User: A lone phenylalanine sits in the tail loop of my target, the phage gp6-like head-tail connector protein from Paracoccus.

The target sequence: MIISLGEMRDDLRVTSDAEDAQILSYMQAAQSMIEGWIGRPVYRSIEDLPLVGAPDYDPYQIVADGAIVVALKKLVNSMYDEERGASGSTSEDAVPPASVRALLARYRVFYRLPVVPISGVL

My starting minibinder: SKKEELEELIRLLKIQLKGLKSNLIDYKEDAIEVSQAVKDAKKDDDEELEKMFEVQLKDTLKQIKDTQKEIKETKKLIKKVKKKL

A model of the two together, with the target as the first chain:
């Protein structure tokens, strides 16, 4: 988790643990949406990053910062509030709200560029 | 063979060039969205969010510049390798 469950409860202004399983489910979904949108896996800290050569290593892996944390909180707040009304999901793709997309813009990887071995050719 | 190596390098560079051009289009679209987010944050008097979006916009504009530079460099490199064929 990028942030603790307690931190998420504080942001939601929830004072009991009665909804913890559901809030945790929202946090997991929000992280998946962020990772899918930016095209890269996100970790809490440097210590959590897979080492080079590990089976889950990704050259585009990153550590979450404040903008990613705010994006996660916004997504979880949206999911939490949506439970009181009809869902209006996007048509074919899970697209984050516009404000979340703007927070994530600098992290996006669109096309993963190949490694080109040009040493010694020129 | 040397010719086969150069032809493969040209193929990889052309794939890289296509990816860079696609990335440029996408970064430009993101810059438009972030610029709108700045305007919306100003309208809502949310100074903290406005400043966050301004940082994102600045970084996205830098990505556009860097991508444009890489496109130019990749085109130049393709020409160099083709001359060696």
């Amino acid at each position: 988790m990028i942030i603790s469950l307690g931190e998420m409860r504080d942001d939601l202004r929830v004072t009991s643990d009665a909804e913890d399983a559901q809030i945790l489910s929202y946090m997991q979904a929000a992280q998946s949406m962020i990772e899918g949108w930016i095209g890269r896996p996100v970790y809490r800290s440097i210590e959590d990053l897979p080492l080079v050569g590990a089976p889950d290593y990704d050259p585009y892996q990153i550590v979450a910062d404040g903008a990613i944390v705010v994006a996660l909180k916004k997504l979880v707040n949206s999911m939490y509030d949506e439970e009181r009304g009809a869902s209006g999901s996007t048509s074919e793709d899970a697209v984050p709200p516009a404000s979340v997309r703007a927070l994530l813009a600098r992290y996006r990887v669109f096309y993963r560029l190949p490694v080109v071995p040009i040493s010694g050719v020129l | 063979s040397k010719k086969e190596e150069l032809e493969e390098l040209i193929r990889l560079l052309k794939i890289q060039l296509k990816g860079l051009k696609s990335n440029l289009i996408d970064y430009k679209e993101d810059a438009i969205e972030v610029s709108q987010a700045v305007k919306d944050a100003k309208k809502d008097d949310d100074e903290e969010l406005e400043k966050m979006f301004e940082v994102q916009l600045k970084d996205t504009l830098k990505q556009i510049k860097d991508t444009q530079k890489e496109i130019k460099e990749t085109k130049k490199l393709i020409k160099k390798v083709k001359k060696k064929l």

How do they meet?

Expert: The binder's two helices lie against a helical patch of the target and the tail carrying that residue, Phe110. Every structure and effect on binding here is a computed prediction, not a measurement.

User: Quick sanity check on L9Y+M52R: gain, loss, or wash?

Expert: A predicted loss. Binder Leu9 rests on target Val121, and binder Met52 on target Val70 and Leu103. The mutant cannot be placed reliably, but added bulk or charge may suit these greasy spots poorly.

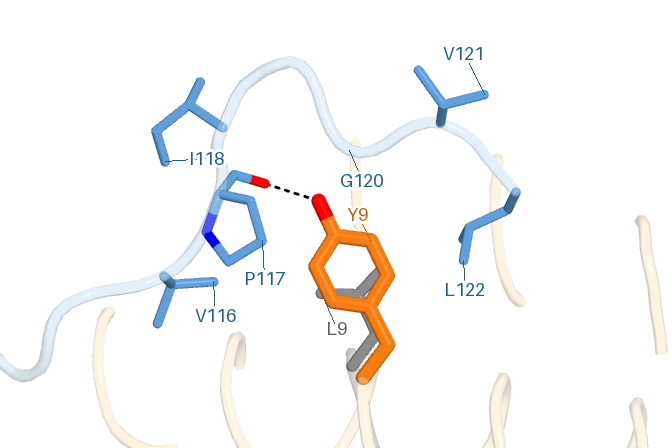
L9Y, with the old side chain gray, the new one orange, and nearby target residues, including Val116, Ile118 and Val121, blue. Throughout, dashed lines are the polar contacts of just the one model drawn; the text follows the consensus of the predictions, so the two can differ.

User: Rate G19W+E33D for its effect on binding.

Expert: Harmful, the predictions suggest. Binder Gly19 grazes target Tyr111 and Leu113, while binder Glu33 forms a salt bridge with target Arg101. Tryptophan might crowd the loop, or the shorter aspartate fall short, though the mutant's pose is uncertain.

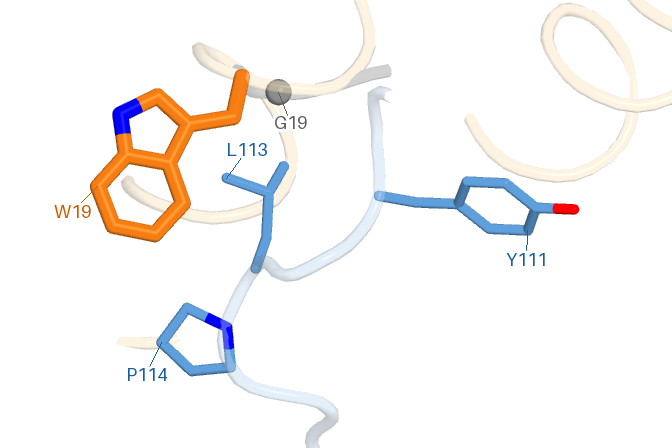
G19W beside target Tyr111, Leu113 and Pro114.

User: What does N23Y do to binding?

Expert: It weakens predicted binding. Binder Asn23 lies against target Tyr111 and hydrogen-bonds to its backbone. No dependable pose emerges with tyrosine, which probably cannot reproduce the small amide's bond.

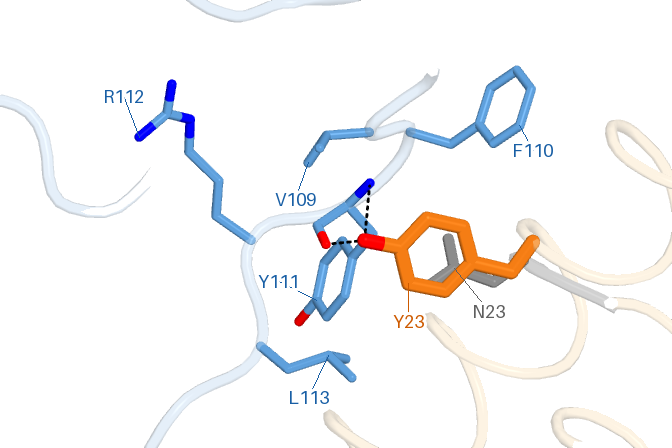
N23Y near target Phe110, Tyr111 and Arg112.

User: True or false: with Q16L+Q56Y, the binder no longer binds as well.

Expert: False; it is expected to bind about as well, so the start remains the working design. Binder Gln16 contacts target Pro114 and Val116, and binder Gln56 contacts target Leu103 and Arg106. The new contacts are unresolved, and either substitution could mask the other's effect.

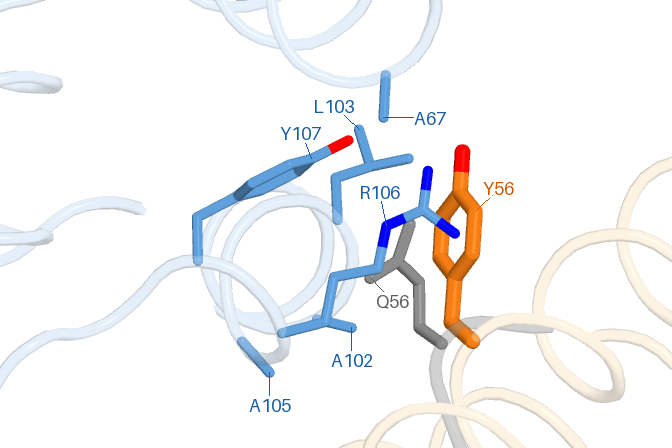
Q56Y near target Ala102, Leu103 and Arg106.

User: Before I put L49M on the order sheet, does it hurt binding?

Expert: No, it is predicted to help. Binder Leu49 only brushes target Lys74, whereas methionine settles against both Lys74 and target Leu103, probably thanks to its longer, flexible chain. L49M joins the working design.

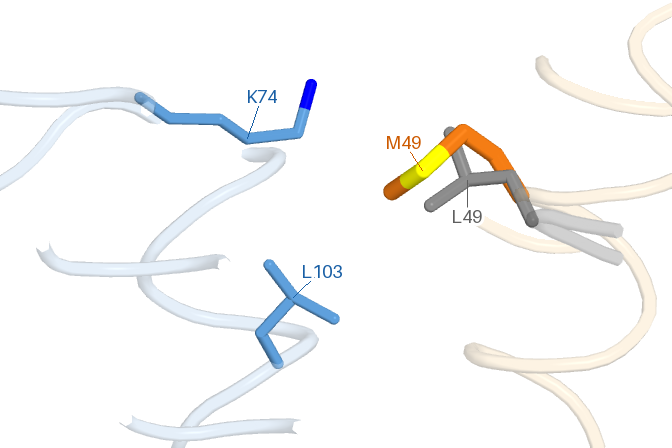
L49M with target Lys74 and Leu103.

User: Is L13M a gain, loss, or wash?

Expert: A computed wash, so binder Leu13 stays. Methionine loosens this position's hold on target Val116, but binder Gln16 picks up that residue and binder Val81 reaches target Val121, perhaps compensating.

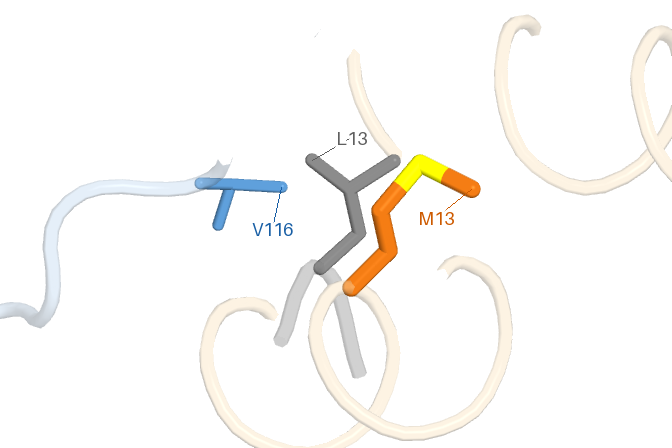
L13M beside target Val116.

User: How would you rate L12A?

Expert: Neutral, by prediction, and not kept. In the working design, binder Leu12 only skims target Pro114, Val116 and Pro117, and alanine still skims Val116, so there seems little packing to lose.

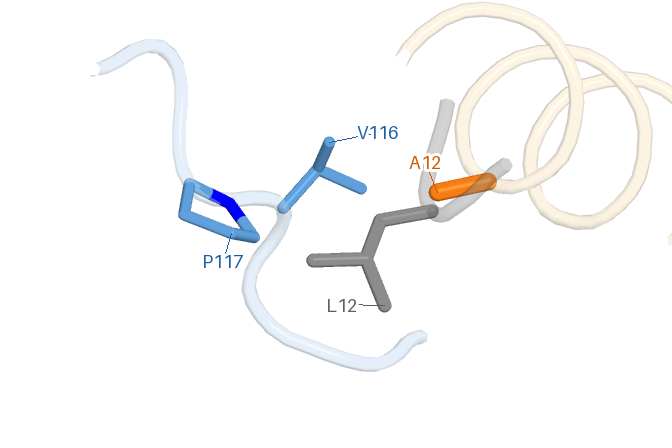
L12A with target Val116 and Pro117.

User: What does Q16F+E33P do?

Expert: It greatly weakens modelled binding. Binder Gln16 leans on target Pro114, and binder Glu33 packs and pairs its charge with target Arg101. The mutant has no trustworthy pose; proline may disrupt the first helix, but phenylalanine's bulk could also contribute.

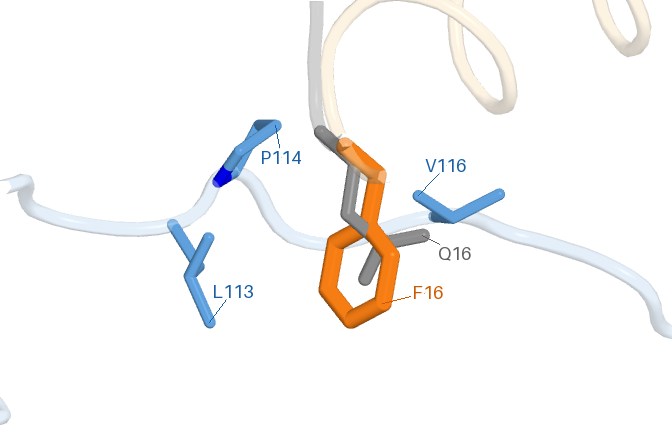
Q16F near target Leu113, Pro114 and Val116.

User: True or false: D59N binds less well than the working design.

Expert: False; it is predicted to bind far better, and is carried forward. Binder Asn59 still lies against target Arg106 but gives up aspartate's salt bridge. Meanwhile binder Asp30 gains contact with target Ala105, and binder Glu33 loses its packing against target Arg101. These shifts do not readily explain so large a gain.

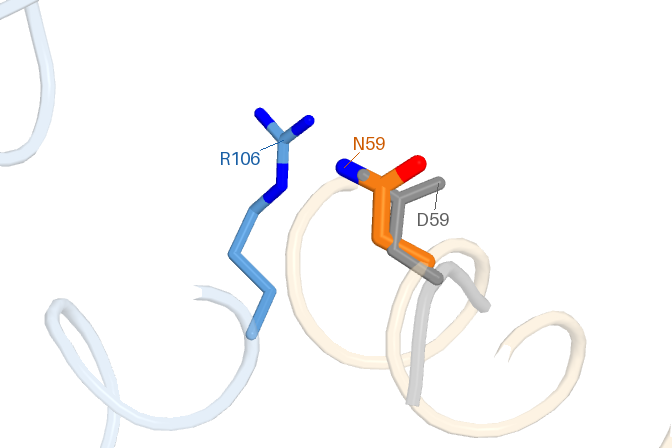
D59N beside target Arg106.

User: Before I order D26I, does it hurt?

Expert: Yes, predicted binding suffers badly. Both side chains touch target Phe110, but neighbouring binder Tyr27 leaves that ring and hydrogen-bonds to the backbone of target Arg108, while binder Glu33 regains packing against target Arg101. Losing the aromatic contact may be the cost.

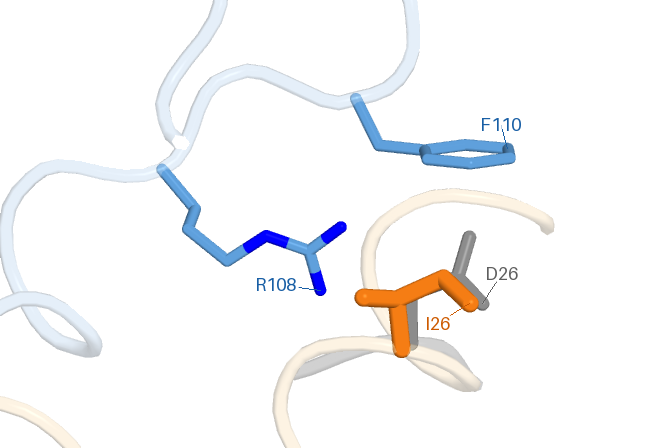
D26I with target Arg108 and Phe110.

User: Quick check on D30F+L77Y: gain, loss, or wash?

Expert: A large predicted loss. Binder Asp30 touches target Ala105 and forms a salt bridge with target Arg108, while binder Leu77 sits on target Ile118. The mutant's placement is unclear, but phenylalanine cannot keep that bridge, and either ring might be too bulky.

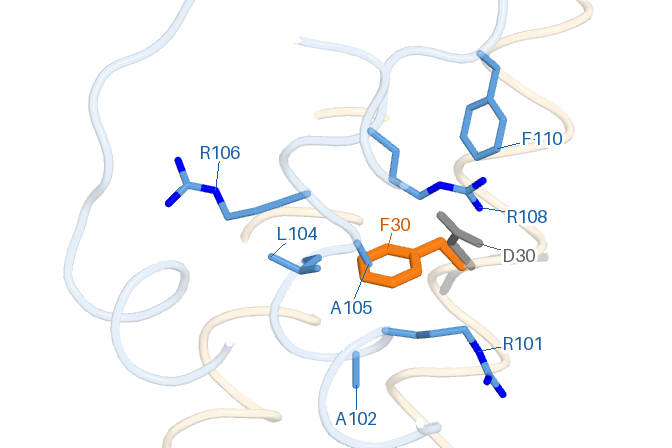
D30F laid onto the earlier design's pose, near target Ala105, Arg108 and Phe110.

User: Rate V34T+K72A.

Expert: Very harmful, as modelled. Binder Val34 covers target Ala102, while binder Lys72 has no steady partner on the target. Threonine's hydroxyl may be unwelcome at a nonpolar contact, but there is no reliable pose, and neither substitution can be singled out.

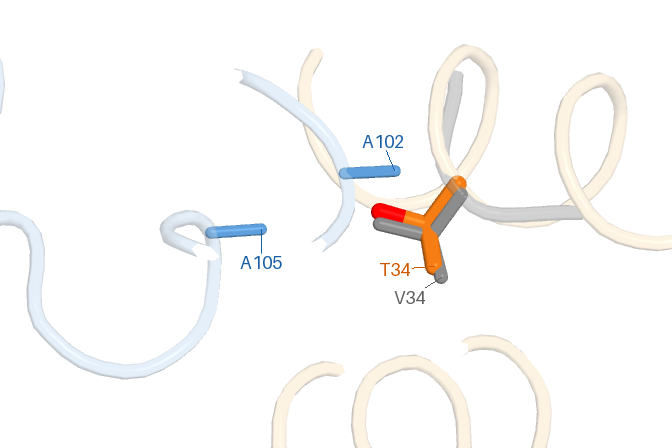
V34T beside target Ala102 and Ala105.

User: What happens to binding with G19P+L20V?

Expert: It is expected to weaken sharply. Binder Pro19 presses on target Tyr111 and Leu113, which glycine hardly reaches, and binder Val20 keeps leucine's contact with Leu113. Binder Lys2 gains a backbone hydrogen bond to target Val121 and binder Leu77 meets target Leu122, but binder Ile15 and Gln16 come off target Pro114. Proline may distort the helix, though valine also suits helices less than leucine does.

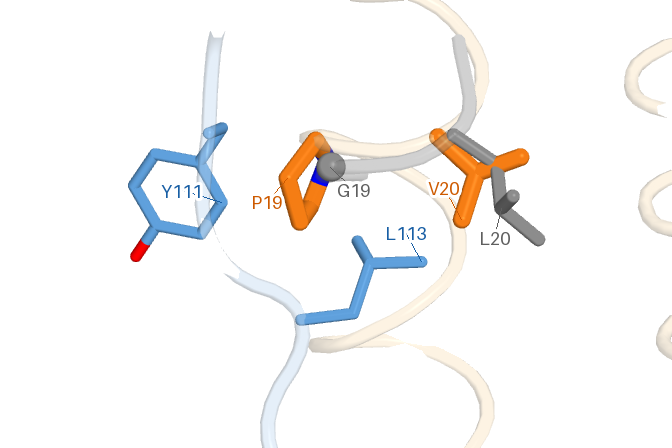
G19P+L20V with target Tyr111 and Leu113.

User: True or false: Q56S+T60V falls behind the working design.

Expert: False; predicted binding improves, and both are kept. Binder Gln56 touches target Leu103 and Arg106 and hydrogen-bonds to the Leu103 backbone; serine bonds to the backbone of target Ala102 instead. Binder Thr60 scarcely meets target Ala105 and Arg106, whereas valine nestles against Ala105. Binder Ile15 loses target Pro114. A small polar residue beside a nonpolar one may fit this helix better, though their shares are unknown.

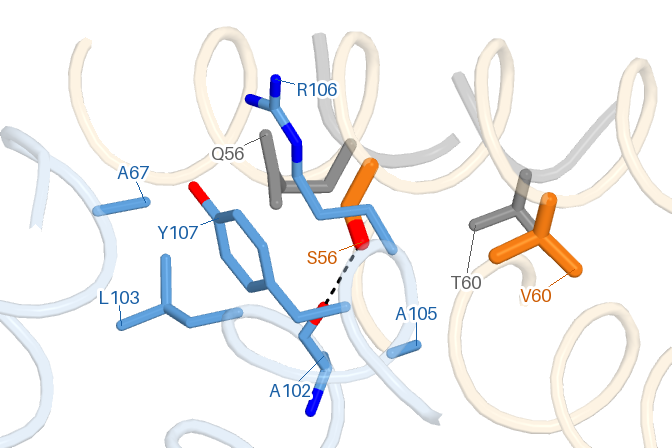
Q56S+T60V near target Ala102, Leu103, Ala105 and Arg106.

User: Before K2R+Q16L goes on the order sheet, does it hurt?

Expert: No, it helps in the predictions, and both enter the working design. Binder Arg2 hydrogen-bonds to the backbone of target Val121, which lysine only brushes. Binder Leu16 turns glutamine's glancing contacts with target Leu113, Pro114 and Val116 into close packing, as suits a hydrophobic stretch. Either or both could be responsible.

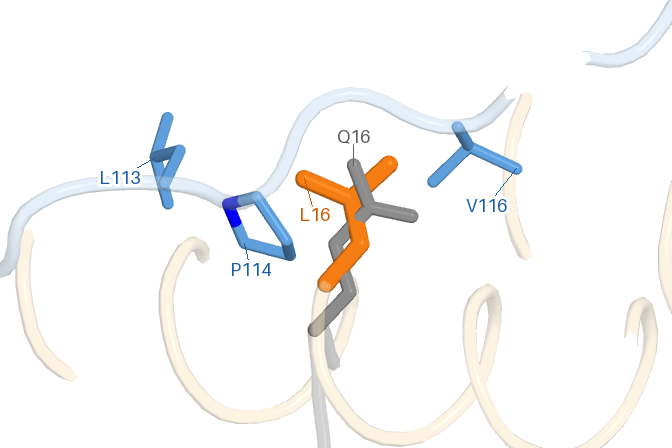
Q16L with target Leu113, Pro114 and Val116.

User: And N59D: gain, loss, or wash?

Expert: A predicted wash, so binder Asn59 stays. Aspartate keeps the packing and restores the salt bridge with target Arg106, which binder Ser56 now also touches. Asparagine's earlier advantage may therefore depend on its surroundings, which now include binder Ser56 and Val60.

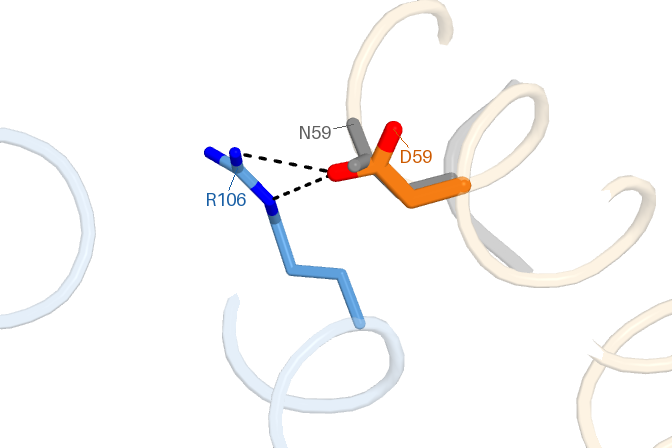
N59D beside target Arg106.

User: Rate D26Y.

Expert: Neutral, as computed, so binder Asp26 remains. Tyrosine likewise lies against target Phe110, and binder Ile15 regains target Pro114. Unlike isoleucine, it leaves binder Tyr27 on Phe110, suggesting that shape matters more than charge here.

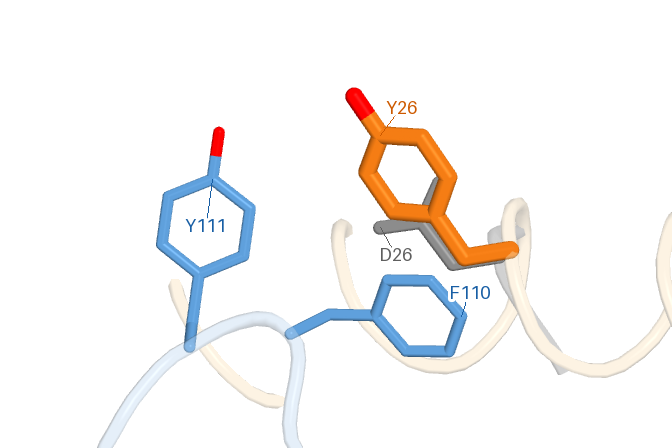
D26Y with target Phe110 and Tyr111.

User: Which design comes out best overall?

Expert: The one carrying K2R+Q16L+L49M+Q56S+D59N+T60V, which is predicted to bind far better than the start, with a confidently modelled interface.

Its sequence: SRKEELEELIRLLKILLKGLKSNLIDYKEDAIEVSQAVKDAKKDDDEEMEKMFEVSLKNVLKQIKDTQKEIKETKKLIKKVKKKL

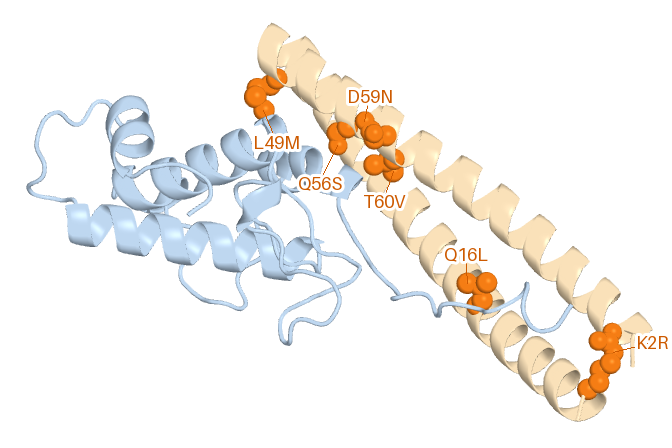
The final complex, with the target pale blue, the binder pale orange, and side chains that differ from the start as orange spheres.

User: So what does this target want from a binder?

Expert: The predictions favor nonpolar packing supported by hydrogen bonds to the target's backbone. Along the tail, binder leucines 9, 12, 13, 16, 20 and 77 cover the hydrophobic run from target Leu113 to Val121, while binder Tyr27 meets target Phe110. On the helical patch, binder Met49, Met52 and Phe53 gather around target Leu103, and binder Val34 and Val60 cover target Ala102 and Ala105.

Binder Arg2, Asn23, Ser56 and Gln63 supply the backbone bonds, and binder Asp30 and Glu33 pair with target Arg108 and Arg101. Target Arg106 appears not to need a salt bridge, since a neutral amide at binder position 59 does at least as well.

The predictions disfavor tyrosine at binder position 23 and isoleucine at 26. Less certainly, because these substitutions come in pairs, they also disfavor proline in the first helix, polar or charged groups at 34 and 52, and large rings at 9, 16, 19, 30 and 77.